Researcher: What is the starting design, and how does it sit on its target?

Modeller: It is a 79-residue minibinder against a DinB family protein from the Bacteroidota/Chlorobiota group. Every structure and outcome here is a computed prediction, not a laboratory measurement.

Target sequence: MFKINSWFLLSAVLFVTSAGLAEQPIFVKEFLGQADFVKSRLLQLAEAMPEDKYNWTPGEGVRTVGEVYMHAAESNYYMLSLIKGEKDYTEPPVSKSDKKTALESLEKSFDNLKETAAKFTDEDLNREIDAFGMKFTVRNFMVTILNHLHEHLGQSIAYARMNGVTPPWSKKGE

Starting design: SFNPNEPVSEEEVLQYLMEVIAVLAQVLATEAQIRKAPPGSDESDKLFDKLAKLKAKATAMGYTLKAMVDKLNEQEDAQ

Co-folded model of the target and the binder:
């Protein structure tokens, strides 16, 4: 009579539970939440800004409303290219910074940023990269991505208010 | 529920094994759903929470299955 090998059965169960998807790192969950926060606010501002304000700028040599949104969208792709070590990364030419293009570009770039970041493991987060003449862990560079996006959120809030546009989340429902 | 102080039958062990396989199938199905879910979405977060619970359940059931099989083997050695 064959005895059932209980250690084999337990080992098979443990293998299936450990061999698949690891639990997503807490840092990745927090990054994705913060990326969603800034994405939502940039899109709300971009939607609230009138089309005829998209070429407005506070001064010579300063990005226009539309150019700020396009820069944020382009930076989402560029910053990921630095994490991936893509030395030959070439951004598509940006020929337009009108409202429709800005909304579409913001949406697509944030979806790509989030899709890529959601796959990072703790090992990925601890890996070192070289960017801007400095060394970063991927984890610390992802903080840099959020910092850069929030810089442009702050800029966009100021642009909106200077043009008589109240950010939608600031309204009390009056 | 397994009681180590009571006899276990081959039929009970096989039934529990089938329940373990069913939970493992749910683990694999939930992983497939995660690979399709939008990253960072509420759907993705809920699926990861579900996956963690299923893996904990499968692990606990795996230890119970081992104990049931050990009991069955002891009973057969005593004959």
């Amino acid at each position: 009579m064959f005895k059932i090998n209980s250690w084999f059965l337990l080992s098979a169960v443990l293998f299936v539970t450990s061999a698949g998807l690891a639990e997503q790192p807490i840092f990745v969950k927090e990054f994705l939440g913060q990326a969603d926060f800034v994405k939502s606010r940039l899109l709300q501002l971009a939607e609230a800004m009138p089309e005829d304000k998209y070429n407005w700028t506070p001064g010579e040599g300063v990005r226009t409303v539309g150019e700020v949104y396009m820069h944020a969208a382009e930076s989402n792709y560029y910053m990921l290219s630095l994490i991936k070590g893509e030395k030959d990364y070439t951004e598509p030419p940006v020929s337009k910074s009108d409202k429709k293009t800005a909304l579409e570009s913001l949406e697509k770039s944030f979806d790509n940023l989030k899709e890529t970041a959601a796959k990072f493991t703790d090992e990925d987060l601890n890996r070192e990269i070289d960017a801007f003449g400095m060394k970063f862990t991927v984890r610390n560079f992802m903080v840099t991505i959020l910092n850069h996006l929030h810089e442009h959120l702050g800029q966009s809030i100021a642009y909106a208010r200077m043009n008589g546009v109240t950010p939608p989340w600031s309204k009390k429902g009056e | 529920s397994f009681n180590p102080n009571e006899p276990v039958s081959e039929e009970e062990v096989l039934q529990y094994l089938m329940e373990v396989i069913a939970v493992l199938a749910q683990v694999l199905a939930t992983e497939a759903q995660i690979r399709k879910a939008p990253p960072g979405s509420d759907e993705s977060d809920k699926l990861f929470d579900k996956l963690a619970k299923l893996k904990a359940k499968a692990t606990a059931m795996g230890y119970t299955l081992k104990a049931m099989v050990d009991k069955l083997n002891e009973q057969e050695d005593a004959q």

Two binder helices lie along the target's largely hydrophobic N-terminal stretch. From the first, Leu24 and Leu28 cover target Val13 and Val16. From the second, Tyr63, Leu65, Lys66 and Val69 meet the target between Ile4 and Leu10, while Asp77 forms a salt bridge with target Lys3.

Researcher: If the binder carries Glu31→Ile, Phe48→Arg and Lys55→Arg, does binding get stronger?

Modeller: Yes, it is predicted to, and this becomes the parent sequence. The pose shifts. On the first helix, Glu31 gives up target Gly20 and Leu21, and Ile31 rests against target Ala19. On the second, Arg48 trades phenylalanine's contact with target Gln24 for a salt bridge to Asp124. Lys55 hydrogen-bonds to the target backbone at Thr17 and Leu21; Arg55 does so at Thr17 and Ala19, and lies against Leu21. Arginine's branched tip is well suited to backbone carbonyls.

Binder Ile34 leaves target Leu21, but binder Val20 gains target Val13, and the backbones of binder Arg35 and Ala37 bond to target Arg127. No single edit can take the credit.

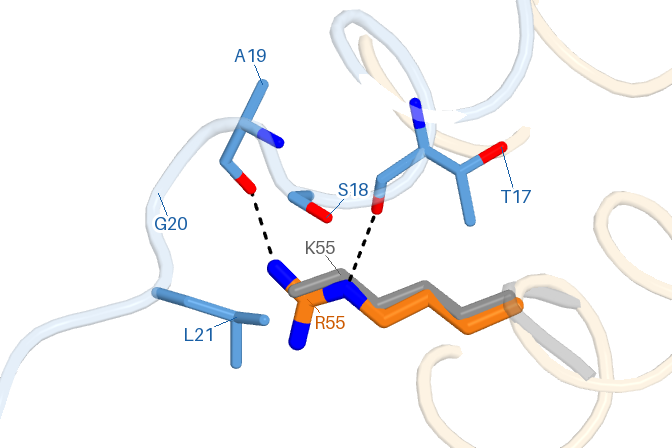
Lys55→Arg near target Thr17 to Leu21, with the old binder laid onto the new pose, the old side chain gray, the new one orange and target residues blue. Each close-up shows one of several predicted models, with close polar atoms joined by dashes; some don't hold up in repeat predictions, and the text doesn't count them.

Researcher: Is the Thr59→Ile design a stronger binder than the parent sequence?

Modeller: No, they are predicted to be equivalent, so the parent stays. On the second helix, isoleucine keeps threonine's contact with target Leu14 and adds Thr17, but binder Ala58 loses Thr17. The gain and loss may cancel.

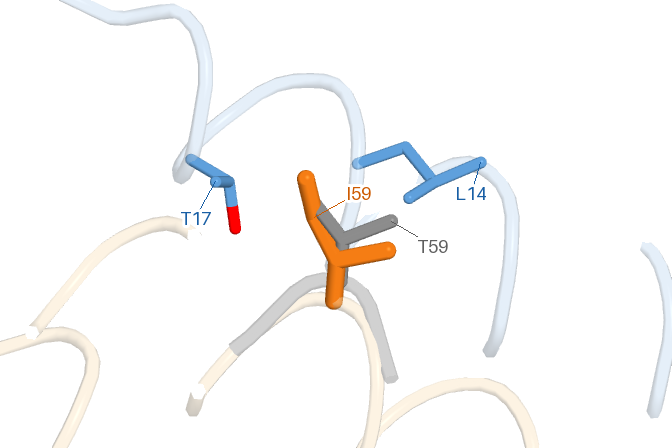
Thr59→Ile beside target Leu14 and Thr17.

Researcher: Rank Asp45→Asn against the parent sequence: which binds more strongly?

Modeller: Neither; they look equivalent in the prediction, and the edit is dropped. This second-helix residue's salt bridge with target Lys119 becomes a hydrogen bond, suggesting that a neutral polar partner suffices.

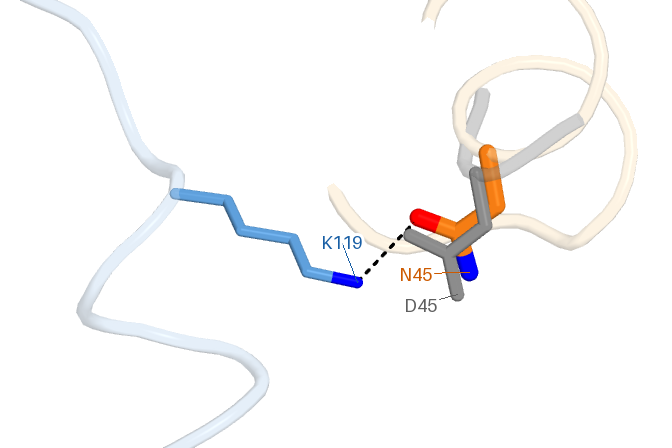
Asp45→Asn beside target Lys119.

Researcher: With Pro7→Asp, Ala25→Met and Lys46→Arg, does the binder become less sticky?

Modeller: No, it is modelled as about equally sticky, and the parent stays. These positions, in the opening loop, first helix and second helix respectively, make no consistent target contact before or after, which probably explains the tie.

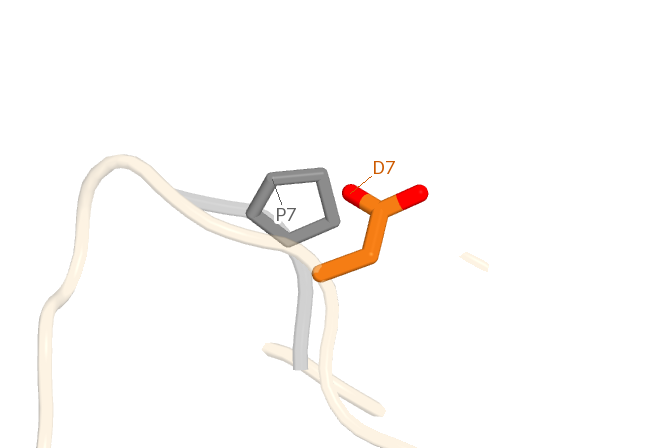
Pro7→Asp, with no target residue close enough to draw.

Researcher: Are Val20→Arg, Arg48→Lys and Asp77→Tyr favourable for binding?

Modeller: No, together they are predicted to be highly unfavourable, and are discarded. The design has no reliable placement, so its new contacts are unknown. In the parent, binder Val20 touches target Val13, while Arg48 and Asp77 pair with target Asp124 and Lys3. Forcing a long, charged arginine against that hydrophobic helix is a plausible problem, but the other edits may contribute.

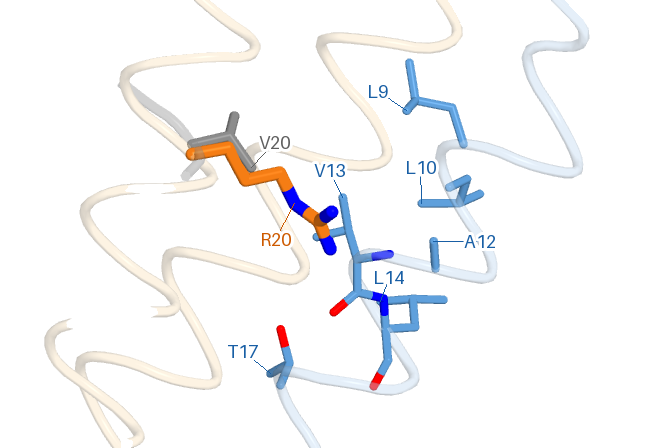
Val20→Arg laid onto the earlier design's pose, near target Leu9, Leu10, Val13 and Thr17.

Researcher: Would Leu17→Met, Arg48→Ser and Asp77→Asn be a step backward?

Modeller: No, the prediction is more like standing still, and the parent stays. Binder residue 17, on the first helix, only grazes target Leu9 either way. Ser48 loses the salt bridge to target Asp124, and Asn77 holds target Lys3 by a hydrogen bond in place of a charge pair. Neither salt bridge seems indispensable in this combination.

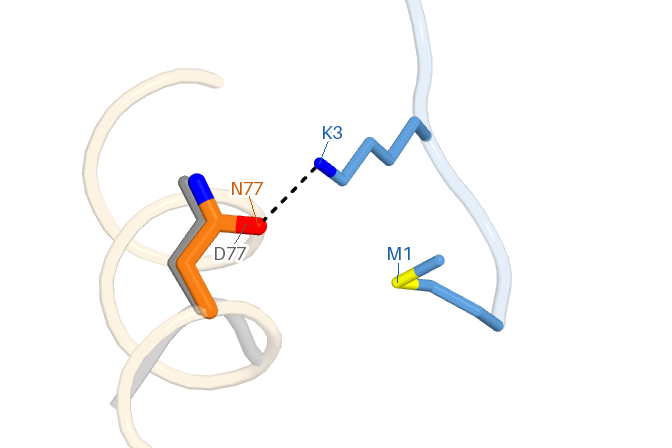
Asp77→Asn near target Met1 and Lys3.

Researcher: If the binder carries Gly40→Ala, Arg55→Leu and Tyr63→Glu, does binding strengthen?

Modeller: No, predicted binding weakens sharply, so none is kept. In the loop between the binder's helices, Ala40 presses on target Lys84 and Phe120, which glycine only brushes. Leu55 touches target Thr17 and Gly20, but its side chain cannot make arginine's hydrogen bonds. Glu63 scarcely reaches target Leu10, which tyrosine covers. Binder Val20, Ala58 and Thr59 also lose their contacts. Lost hydrogen bonds and poorer hydrophobic cover are likely costs, though I can't separate them.

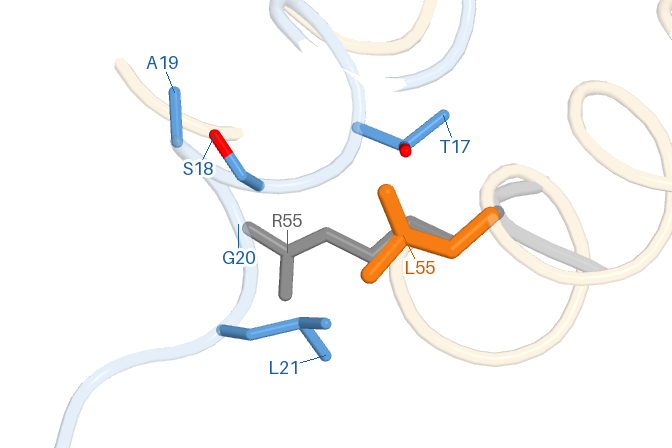
Arg55→Leu beside target Thr17 to Leu21.

Researcher: Is Arg48→Glu alone a stronger binder than the parent sequence?

Modeller: No, it is predicted to be weaker, and arginine stays. The salt bridge to target Asp124 disappears with nothing lasting in its place. Since the serine design also lacks that bridge and holds level, the likelier cost is bringing a negative charge near the aspartate.

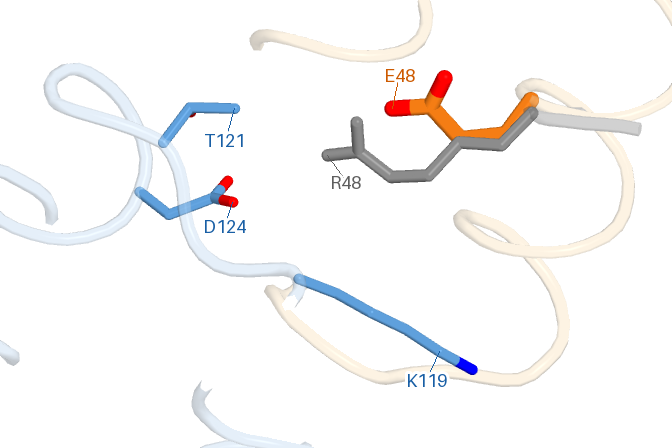
Arg48→Glu near target Lys119, Thr121 and Asp124.

Researcher: Between Glu76→Leu and the parent sequence, which binds more strongly?

Modeller: Neither, by the prediction, so the parent stays. Near the end of the second helix, glutamate just skims target Met1, whereas leucine settles against it. A chain terminus is often mobile, which may make that contact worth little.

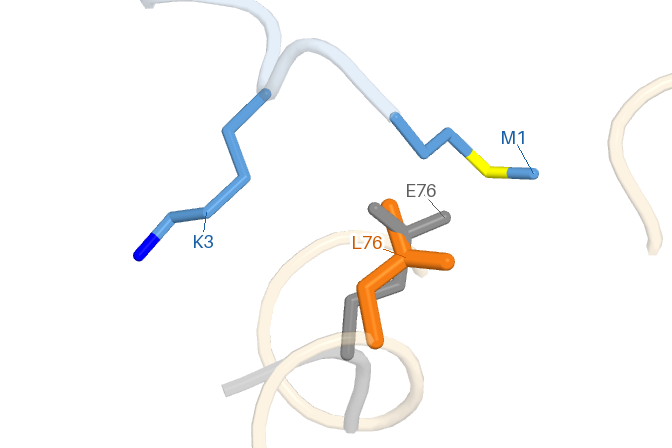
Glu76→Leu near target Met1 and Lys3.

Researcher: With Glu76→Met, does the binder become less sticky?

Modeller: No, its predicted grip is about the same, and this edit is dropped too. Methionine exchanges the faint contact with target Met1 for contacts with Phe2 and Lys3. Again, more hydrophobic contact at this edge brings no evident benefit.

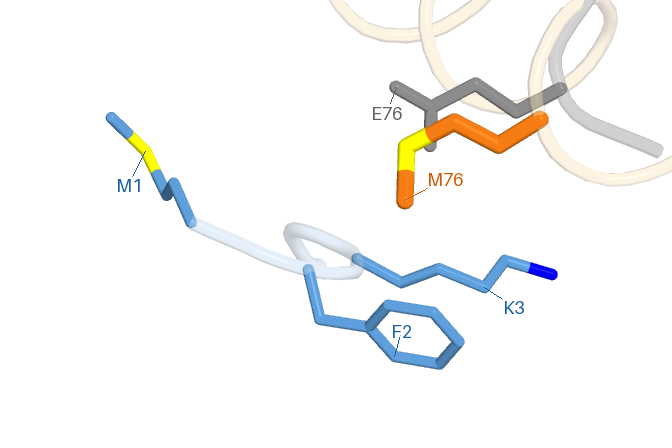
Glu76→Met near target Met1, Phe2 and Lys3.

Researcher: Is the combination of Lys53→Ala, Arg55→Lys and Thr59→Ile favourable?

Modeller: No, it is computed to be unfavourable, and the parent stays. Binder position 53, on the second helix, is out of steady contact either way. Lys55 keeps the hydrogen bonds to target Thr17 and Ala19 but loses Leu21. Ile59 again adds target Thr17 as binder Ala58 loses it, and binder Val20 leaves target Val13. Because Thr59→Ile alone is neutral, suspicion falls on Lys55, whose slimmer tip may cover the target loop less well, although it isn't isolated.

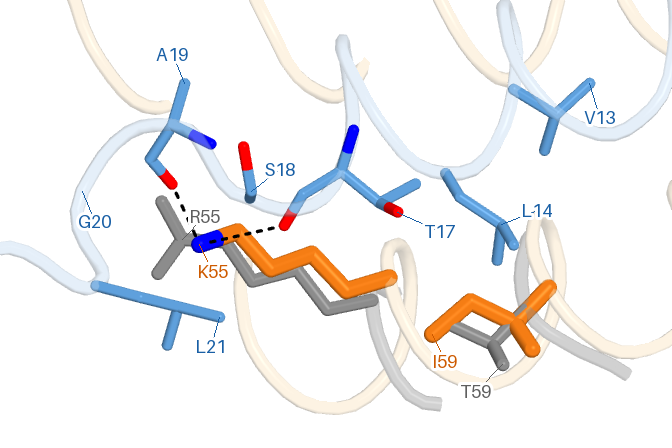
Arg55→Lys and Thr59→Ile along target Val13, Leu14 and Thr17 to Leu21.

Researcher: Would Ser44→Gln be a step backward?

Modeller: No, it is a large predicted step forward, and this design becomes the parent sequence. Serine, early in the second helix, makes no lasting target contact. Glutamine hydrogen-bonds to target Asp124, which already pairs with binder Arg48, one turn away. The longer side chain probably bridges a gap that serine cannot, offering an amide donor to the carboxylate. Here the credit belongs to a single edit.

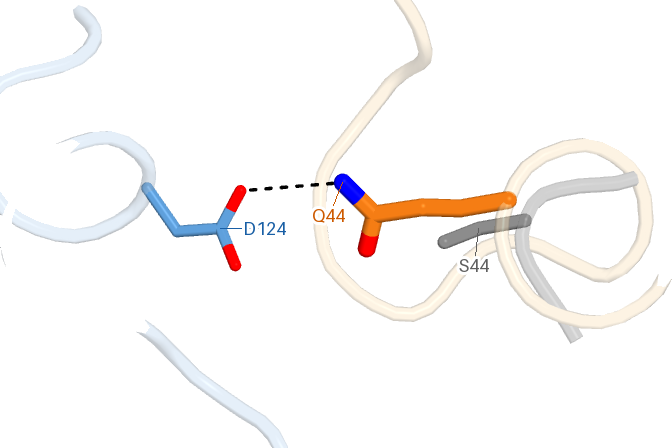
Ser44→Gln beside target Asp124.

Researcher: If the binder now carries Val20→Thr, Leu72→Tyr and Glu76→Leu, does binding get stronger?

Modeller: No, it is expected to stay about the same, so none carries forward. Binder Thr20, shaped much like valine, keeps target Val13. On the second helix, Tyr72 reaches target Ile4, where leucine has no steady contact, and Leu76 meets target Lys3 instead of glutamate's glancing touch on Phe2. Extra contact near the target's terminus again appears to add little.

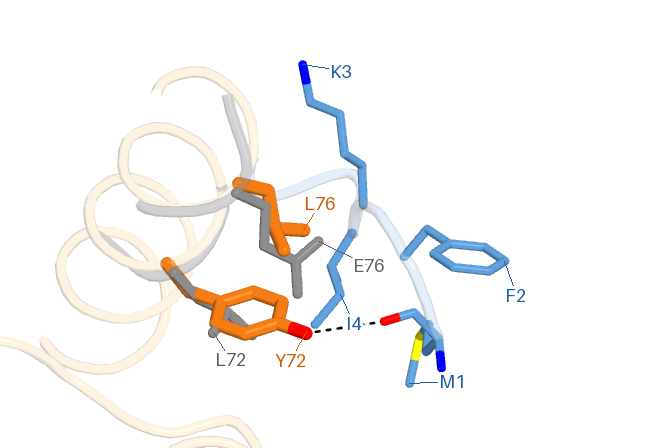
Glu76→Leu and Leu72→Tyr near target Met1 to Ile4.

Researcher: Is a design with Gln44→Glu, Arg48→Gln and Val69→Met a stronger binder?

Modeller: No, it is predicted to be far weaker, and is set aside. Glu44 replaces the hydrogen bond to target Asp124 with a nearby like charge, while Gln48 gives up the salt bridge. Met69 keeps valine's contacts with target Ile4 and Ser6. Binder Glu10 gains target Met1, and binder Leu24 loses target Thr17. Repulsion at Asp124, with no arginine to offset it, is the likeliest explanation, though the edits come together.

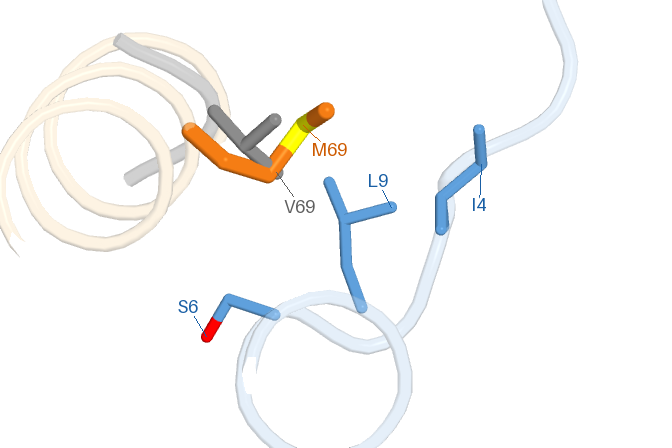
Val69→Met near target Ile4, Ser6 and Leu9.

Researcher: Rank Ala37→Leu against the parent sequence: which binds more strongly?

Modeller: The parent does, in the prediction, so alanine stays. This loop residue keeps its backbone hydrogen bond to target Arg127, but binder Pro39 loses contact with that arginine, while binder Glu10 picks up target Met1. The bulkier side chain may disturb how the loop sits.

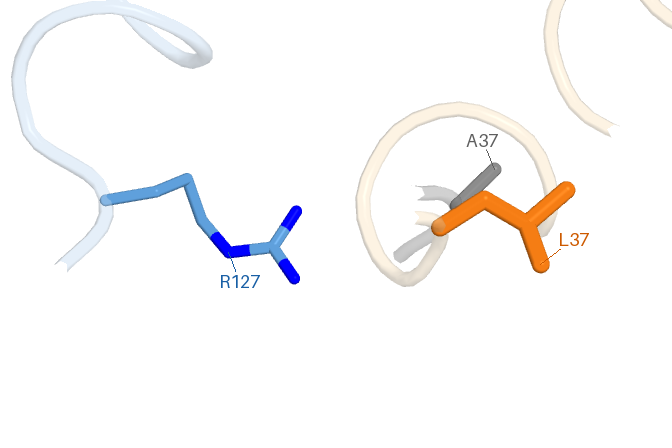
Ala37→Leu beside target Arg127.

Researcher: With Leu24→Phe, Ile31→Phe and Glu76→Ile, does the binder become less sticky?

Modeller: Yes, much less by the prediction, and none is kept. Binder Phe24 touches the same target residues as leucine: Val13, Val16 and Thr17. Phe31 moves from target Ala19 to Gly20, and binder Leu28 loses target Val16. Ile76 trades a light touch on target Phe2 for Met1 and Lys3. Since other hydrophobic residues at 76 are tolerated, I suspect the rings crowd the first helix's fit.

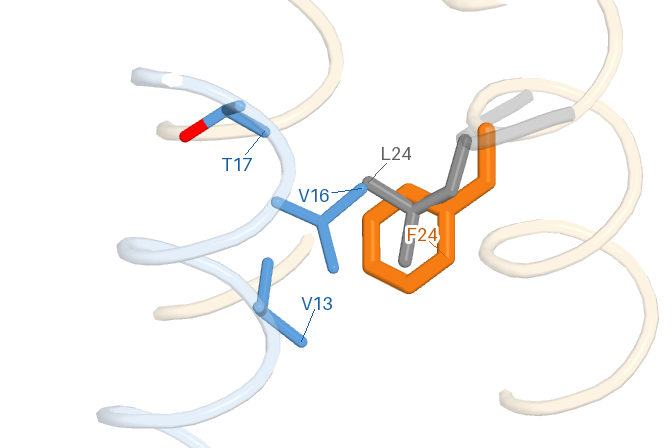
Leu24→Phe against target Val13, Val16 and Thr17.

Researcher: Are Leu17→Phe, Leu28→Met and Gly40→Glu favourable?

Modeller: No, the set is predicted to be very unfavourable, and the parent stays. No dependable pose emerges, so there are no new contacts to explain it. In the parent, binder Leu17 grazes target Leu9, Leu28 rests on target Val16, and Gly40 sits just within reach of target Lys84, Thr116 and Phe120. Both designs replacing Gly40 fare badly, hinting at limited room, but both carry other edits.

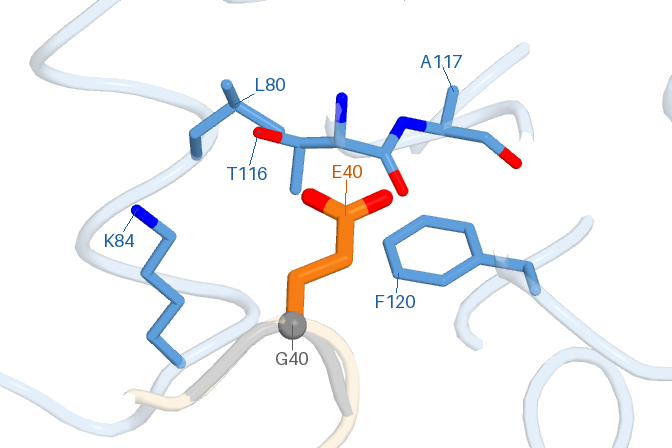
Gly40→Glu laid onto the earlier design's pose, near target Leu80, Lys84, Thr116 and Phe120.

Researcher: Which design is best overall?

Modeller: The one combining Glu31→Ile, Ser44→Gln, Phe48→Arg and Lys55→Arg. It is predicted to bind far better than the start, with a confidently modelled interface.

Final design: SFNPNEPVSEEEVLQYLMEVIAVLAQVLATIAQIRKAPPGSDEQDKLRDKLAKLRAKATAMGYTLKAMVDKLNEQEDAQ

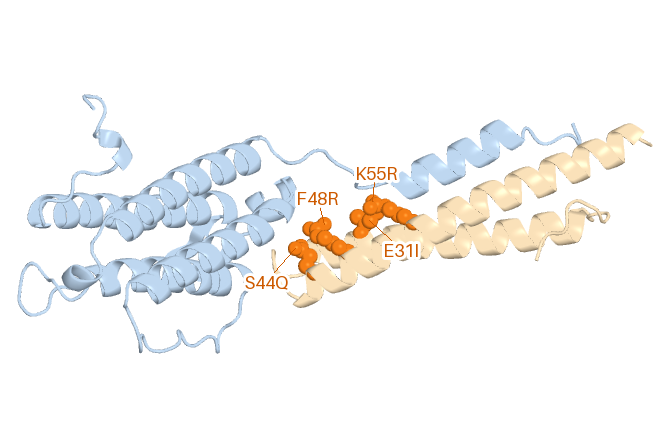
The whole final complex, with the target pale blue, the binder pale orange and side chains that differ from the start as orange spheres.

Researcher: So what does this target want from a binder?

Modeller: The predictions favor hydrogen-bond donors facing target Asp124: glutamine at binder position 44, the clearest single gain, with arginine at 48 alongside. They favor arginine at 55, which both bonds to the backbone of target Thr17 and Ala19 and covers Leu21.

Along the target's hydrophobic helix, they favor moderate aliphatic side chains at binder 20, 24, 28 and 31, with Tyr63, Leu65, Lys66 and Val69 extending the cover toward the terminus. The binder's connecting loop seems best left compact, with Ala37, Pro39 and Gly40, against the target's Phe120 to Arg127 region. Binder 45 and 77 accept either aspartate or asparagine opposite target lysines, and extra hydrophobic contact from 59, 72 or 76 brings no predicted gain.

Avoid negative charge near target Asp124 and extra bulk at binder 37. More tentatively, since the evidence comes from combined edits, avoid aromatic rings at 24 and 31, charges at 20 and 63, and replacing Gly40 or Arg55.